# Tuning a nanobody against a coiled-coil protein, step by step

The target, a coiled coil domain-containing protein from Planctomycetales (possibly one domain of it): MSDSNQPEQKKDMLAQLISSLKQERDEIALKIHLGKEDLKDEWEKLEARWNQLNDDYEPAKKAAAETADDVWQALKLVGDELKSGFQKIRKSL

The starting nanobody: QVQLVESGGGLVQAGGSLRLSCAASGFKYDIRFMAWYRQAPGKEREWVAAIIASTGTTKYADSVKGRFTISRDNAKNTVYLQMNSLKPEDTAVYYCYVDSGPSYWGQGTQVTVSA

Here is the predicted structure of the unmutated complex.
Amino acid sequence: MSDSNQPEQKKDMLAQLISSLKQERDEIALKIHLGKEDLKDEWEKLEARWNQLNDDYEPAKKAAAETADDVWQALKLVGDELKSGFQKIRKSL
Amino acid sequence: QVQLVESGGGLVQAGGSLRLSCAASGFKYDIRFMAWYRQAPGKEREWVAAIIASTGTTKYADSVKGRFTISRDNAKNTVYLQMNSLKPEDTAVYYCYVDSGPSYWGQGTQVTVSA
């Protein structure tokens, strides 16, 4: 319980998740461009959600000392959901 | 405004080399991937190579594997296509392609490979 509530660990895990999602977004975008047009609508929804996550993350990162712990947890939940969605798209490629 | 400026095309003998460049500017947001396409007379435009901006991973069409190398200078947002062991079948207009969400095409540069 107490170890899992450390804000520094959650920020580090989220930063790694964000980086991984950006790389995966670029890879999926290329693959859809090269031949998987039938996944384009599902992909556009996931990418829009990625863009929102990234837009929310940047201000929290810049003001990290002043960002509440529940904000980090909310961002992480969205990131985990996106990871699952990207994995589903990747399996269909 | 987004601009793609291609250069490096020309006439070369079979077996020779050329290096194409595409300088991309005016983007506000990160480029996701860059690519080269080509179109020979009377044929449809075909993909040649791509590079993923965030990872540097490259992909190639089978017809150019081992002969062409795509690379990128991240500081200048410039993508290159090193073309070695050129064949007359490589004769085409080569187009730069950039994806940053919206997609952008260059005007093309002619490559002619003589026997």
């Amino acid at each position: 319980m107490s170890d899992s509530n450390q804000p520094e660990q959650k920020k580090d895990m989220l930063a790694q998740l964000i980086s991984s999602l950006k790389q995966e977004r670029d890879e999926i975008a290329l693959k859809i461009h090269l031949g998987k047009e039938d996944l384009k609508d599902e992909w556009e929804k996931l990418e829009a959600r990625w863009n929102q996550l990234n837009d929310d993350y940047e201000p929290a990162k810049k003001a990290a000392a002043e960002t509440a712990d529940d904000v980090w947890q909310a961002l992480k939940l969205v990131g985990d959901e996106l990871k699952s969605g990207f994995q589903k798209i990747r399996k269909s490629l | 405004q987004v601009q793609l400026v291609e250069s490096g095309g020309g006439l070369v003998q079979a077996g020779g080399s050329l290096r194409l460049s595409c300088a991309a500017s005016g983007f506000k947001y990160d480029i996701r991937f860059m690519a080269w396409y080509r179109q020979a007379p009377g044929k449809e435009r075909e993909w040649v190579a791509a590079i993923i901006a965030s990872t540097g991973t490259t992909k190639y069409a089978d017809s150019v594997k081992g002969r062409f190398t795509i690379s990128r200078d991240n500081a200048k947002n410039t993508v290159y296509l090193q073309m070695n062991s050129l064949k007359p079948e490589d004769t085409a207009v080569y187009y730069c392609y950039v994806d940053s969400g919206p997609s952008y095409w260059g005007q093309g540069t002619q490559v002619t490979v003589s026997a």

Residues are numbered sequentially along each chain, not by an antibody scheme. The site is helical: one stretch of the target runs from K22 to L34, mixing charged and polar residues with A29, L30 and L34, while another presents E47, N51, N54 and D55. The nanobody meets it with all three CDRs and with framework residues Y37 and W47.

All complexes here are computer models, and all outcomes are predictions rather than measurements. Each step makes substitutions in the parent, the best design so far, and is compared with it.

## Step 1: F33->L

Predicted binding with F33->L worsens. In the parent, this CDR1 phenylalanine rests against target A29, L30 and H33. The variant has no reliable pose, so its contacts are unknown. Leucine is also hydrophobic, but may be a poor stand-in for a broad, flat ring.

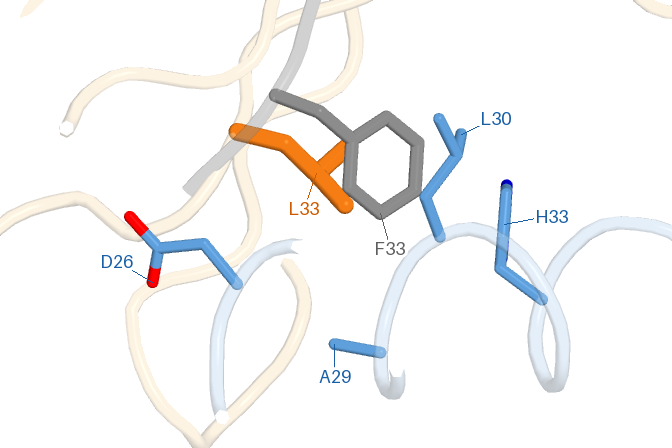
F33->L beside target D26, A29, L30 and H33, with the old side chain gray, the new one orange and target residues blue. The close-ups each come from a single predicted structure, whose polar contacts are dashed; some don't hold up in repeat predictions, and the text doesn't count them.

## Step 2: I52->N

Given I52->N, the model expects diminished binding. CDR2 residue I52 lies across target D26, E27 and L30, and the variant cannot be placed with confidence. Asparagine lacks isoleucine's branching near the backbone, and its amide may sit poorly beside L30.

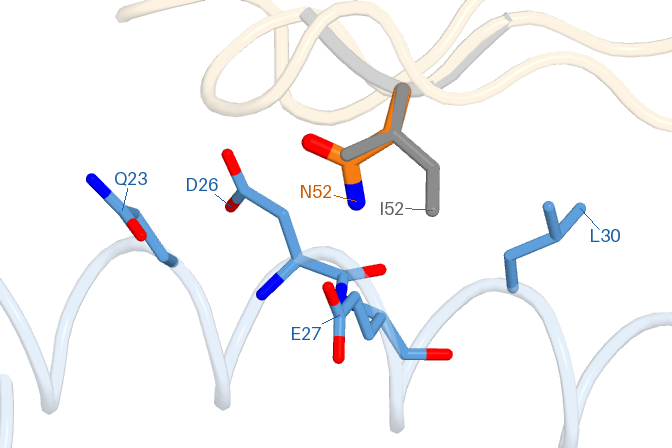
I52->N laid onto the parent's pose, near target Q23, D26, E27 and L30.

## Step 3: F33->M/I52->T/S54->D

Predicted affinity for F33->M/I52->T/S54->D is compromised, and no dependable pose emerges. The variant removes the ring at 33, shrinks 52 and puts an acid where serine hydrogen-bonds to target D26. Charge repulsion is plausible, but we cannot apportion blame among simultaneous substitutions.

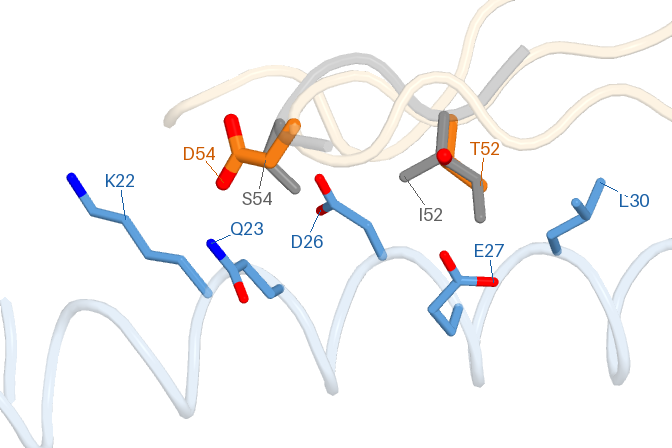
I52->T/S54->D with target K22, Q23, D26, E27 and L30.

## Step 4: R32->M/I52->L/T55->N

R32->M/I52->L/T55->N roughly retains the parent's computed affinity. In CDR1, methionine gives up arginine's salt bridge to target E47, but packs against that residue as well as R25, D26 and A29. In CDR2, L52 and N55 keep their predecessors' contacts, and the S54 backbone gains a hydrogen bond to target D26. The salt bridge appears dispensable in this combination. Without a gain, the parent stays.

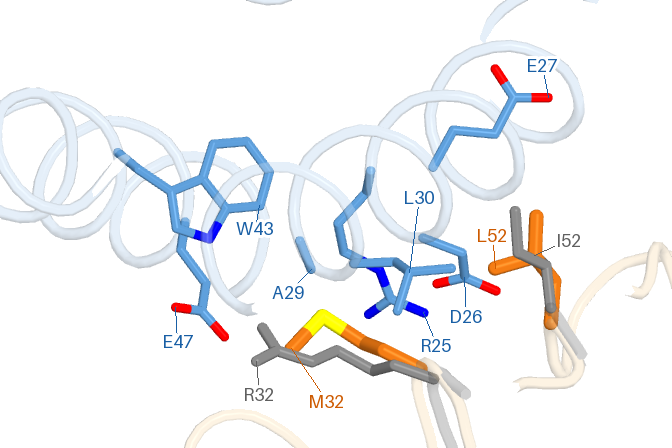
R32->M/I52->L among target R25, D26, E27, A29, L30, W43 and E47.

## Step 5: A50->H

Modeled binding with A50->H worsens. The small CDR2 alanine touches target L30. The variant's placement is uncertain, but a bulky, polar ring could well crowd that contact.

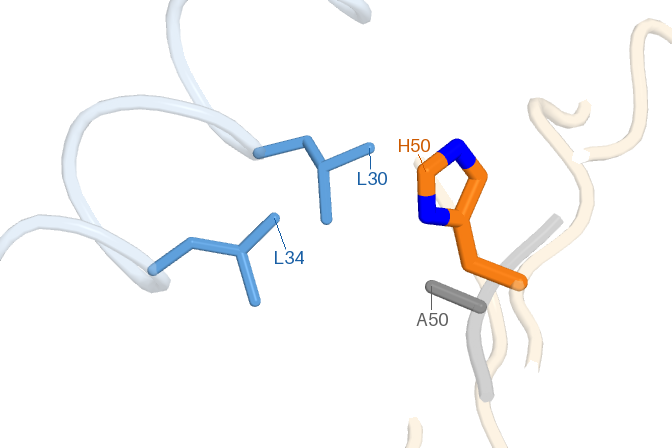
A50->H near target L30 and L34.

## Step 6: A50->E

Given A50->E, we again expect diminished binding, with no trustworthy pose. Glutamate adds length and charge beside the target's hydrophobic L30. Together with the histidine result, this suggests a snug, nonpolar spot.

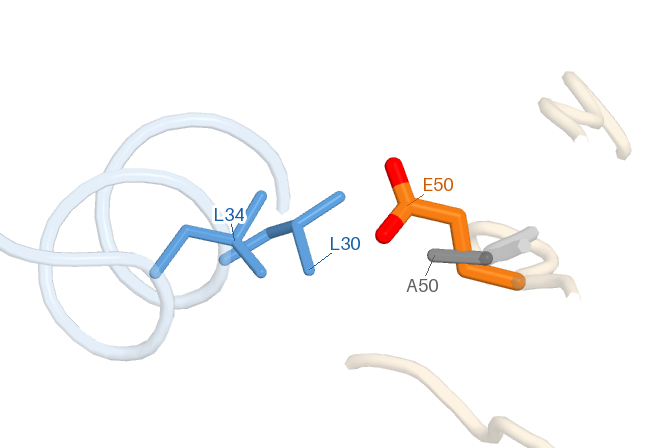
A50->E near target L30 and L34.

## Step 7: R32->Y/F33->T/I52->H

The affinity prediction for R32->Y/F33->T/I52->H is poorer. The parent's three side chains cover much of the target helix from R25 to H33, and the model cannot settle on a pose with their replacements. Losing F33 is a suspect, given step 1, but no substitution is isolated.

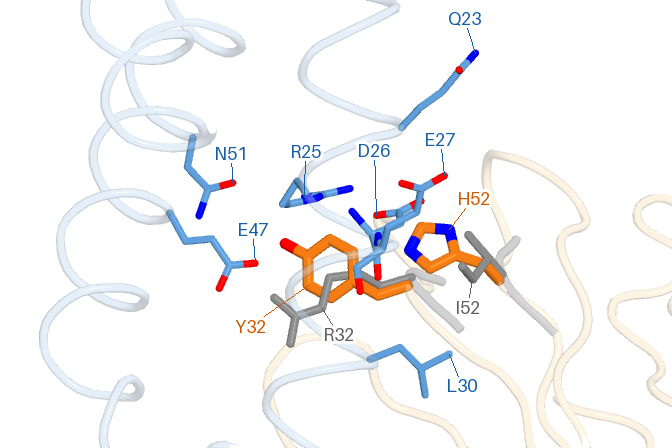
R32->Y/I52->H overlaid on the parent's pose, with target Q23, R25, D26, E27, L30, E47 and N51.

## Step 8: S54->A

S54->A leaves predicted affinity about where it was. Serine touches target Q23 and hydrogen-bonds to D26. Alanine has no hydroxyl, but nestles against K22, Q23 and D26 and bonds to D26 through its backbone, which may compensate. The parent keeps its serine.

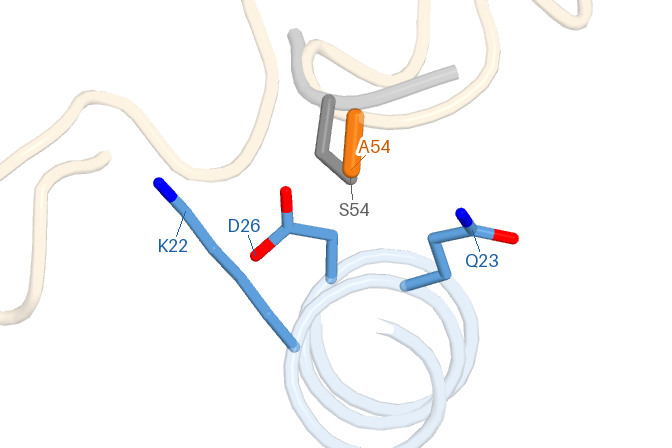
S54->A with target K22, Q23 and D26.

## Step 9: F33->P/A50->L/Y97->L

Computed binding with F33->P/A50->L/Y97->L worsens. The variant removes the F33 ring, enlarges the residue facing target L30, and replaces the CDR3 tyrosine that contacts and hydrogen-bonds to target H33. Proline may also strain CDR1. With no credible pose, these causes cannot be separated.

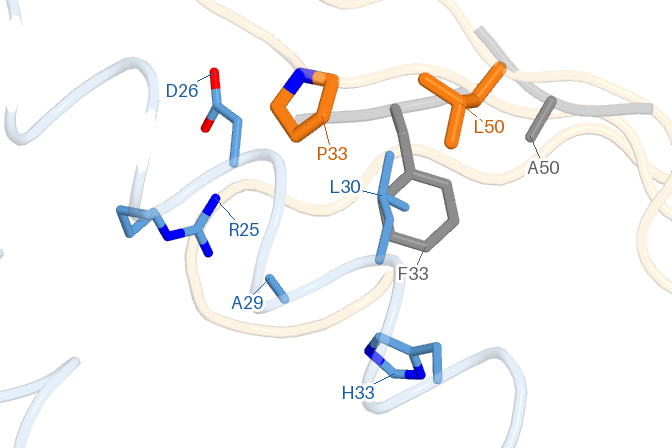
F33->P/A50->L beside target R25, D26, A29, L30 and H33.

## Step 10: R32->Y

Given R32->Y, the model expects improved binding. Tyrosine keeps arginine's packing against target R25, D26 and A29, and trades the E47 salt bridge for packing and a hydrogen bond there. Binder D30 gains a salt bridge to target R25, and the S54 backbone a hydrogen bond to D26.

The ring probably offers a firmer surface, and it removes a positive charge beside target R25. This substitution was also in step 7, a reminder that a losing combination can conceal a useful change. The variant becomes the parent.

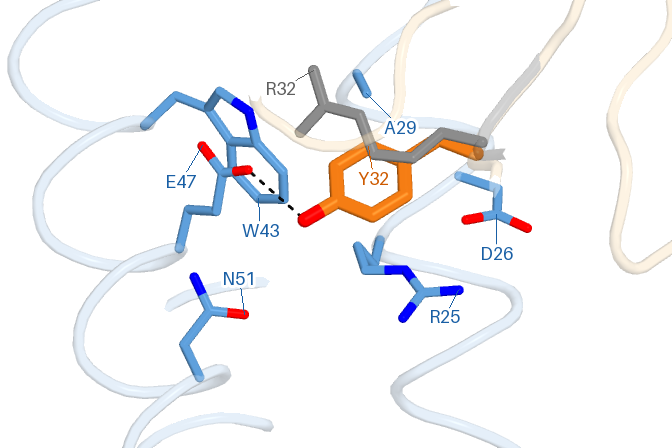
R32->Y with target R25, D26, A29, W43, E47 and N51.

## Step 11: S54->V

Predicted affinity for S54->V is severely compromised. The parent's serine touches target Q23 and holds D26 through both side chain and backbone. The valine variant has no reliable pose. Since alanine was tolerated in the earlier parent, branched bulk is a likelier problem than the missing hydroxyl.

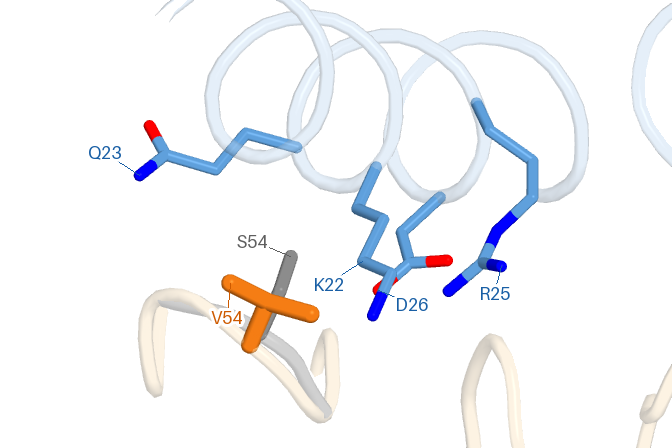
S54->V superimposed on the parent's pose, near target K22, Q23, R25 and D26.

## Step 12: F33->E/T55->Y/Y97->L

F33->E/T55->Y/Y97->L falls far below the parent in computed affinity. It puts a charge where F33 covers target A29 and L30, a large ring where T55 meets Q23, and leucine where Y97 bonds to H33. The pose is unresolved; burying glutamate could be costly, but that remains a guess.

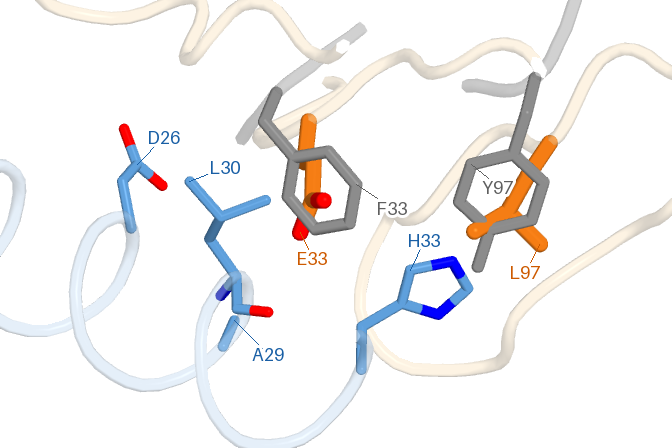
F33->E/Y97->L with target D26, A29, L30 and H33.

## Step 13: I52->T

Predicted binding with I52->T improves. Threonine still touches target D26, E27 and L30. The new contacts come from its neighbors: binder T55 and T57 hydrogen-bond to E27, and T57 also packs against it.

Threonine keeps isoleucine's branching in a smaller side chain, perhaps letting CDR2 settle closer. Polarity alone is an unlikely explanation, since asparagine fared worse in the earlier parent. T52 joins Y32 in the new parent.

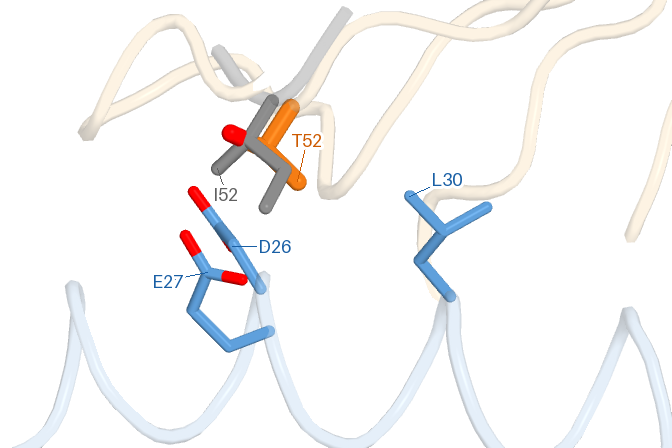
I52->T against target D26, E27 and L30.

## Step 14: S54->D

Given S54->D, the model expects greatly diminished binding. The parent's serine hydrogen-bonds to target D26 and the K22 backbone, and rests on Q23. Aspartate loses those bonds and only grazes Q23 and D26. Repulsion from D26 is the likely cause, and may have contributed in step 3 too.

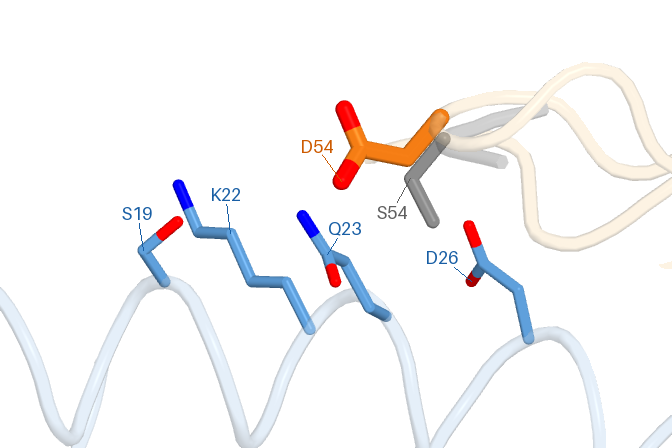
S54->D near target S19, K22, Q23 and D26.

## Step 15: Y29->R/T55->N/Y97->V

Predicted affinity for Y29->R/T55->N/Y97->V is improved. In CDR1, Y29 only brushes target N51 and D55, whereas arginine packs against N51 and forms a salt bridge with D55.

There are losses too. N55 stays on target Q23 but drops the hydrogen bond to E27, and V97 hardly reaches H33. Binder T57 lets go of E27, and T52 of L30. The new salt bridge is an appealing explanation for the net gain, but it is not tested alone. All three substitutions carry forward.

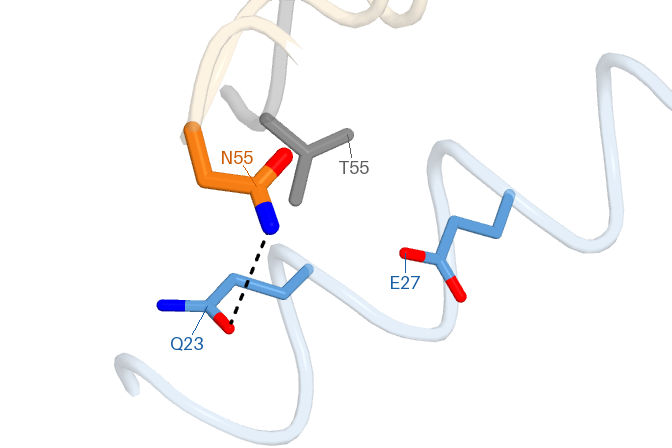
T55->N with target Q23 and E27.

## Step 16: Y32->N

Y32->N sharply reduces modeled affinity relative to the parent. Asparagine still touches target R25, D26 and A29 and hydrogen-bonds to E47, even adding a bond to R25, but it no longer packs against E47. Binder D30 loses its salt bridge to R25 and touches K22 instead, while binder D99 comes close to the like-charged E47.

Arginine, methionine and tyrosine are all larger, so position 32 seems to need reach and bulk that hydrogen bonds cannot replace. The parent stays.

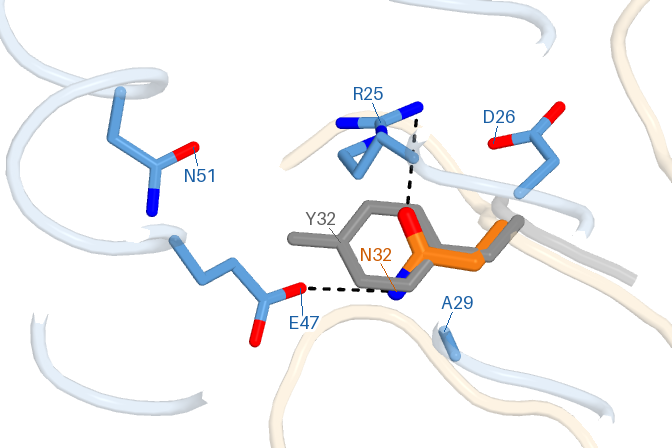
Y32->N among target R25, D26, A29, E47 and N51.

## The resulting design

The best design comes from step 15 and carries Y29->R/R32->Y/I52->T/T55->N/Y97->V. It is predicted to bind far better than the start, though confidence in its modeled interface is only moderate.

Its sequence: QVQLVESGGGLVQAGGSLRLSCAASGFKRDIYFMAWYRQAPGKEREWVAAITASNGTTKYADSVKGRFTISRDNAKNTVYLQMNSLKPEDTAVYYCVVDSGPSYWGQGTQVTVSA

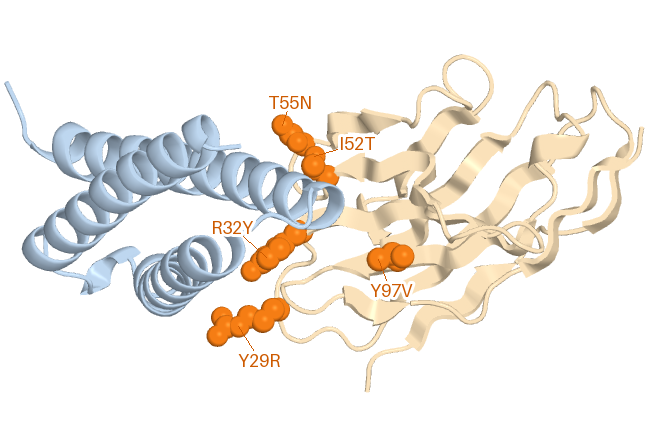
The final complex, with the target pale blue, the binder pale orange and side chains that differ from the start as orange spheres.

## What this target wants from a binder

The predictions favor large side chains at the heart of CDR1: tyrosine at binder position 32, spanning target R25, D26, A29 and E47, and phenylalanine at 33, covering A29, L30 and H33. Beside them, binder D30 pairs with target R25 and binder R29 with target D55, though neither pairing is tested in isolation.

In CDR2 they favor compact residues: alanine at 50 against target L30, threonine at 52 over D26 and E27, and serine at 54 bonding to D26, with alanine tolerated there in the starting design. Framework Y37 and W47, never varied, contact target H33 and L34. Positions 55 and 97 look more flexible, since the best design gives up hydrogen bonds at both.

The models argue against shrinking 32 to asparagine, replacing F33, enlarging A50, or putting asparagine at 52. Among single substitutions, the steepest predicted losses come from asparagine at 32 and from valine or aspartate at 54.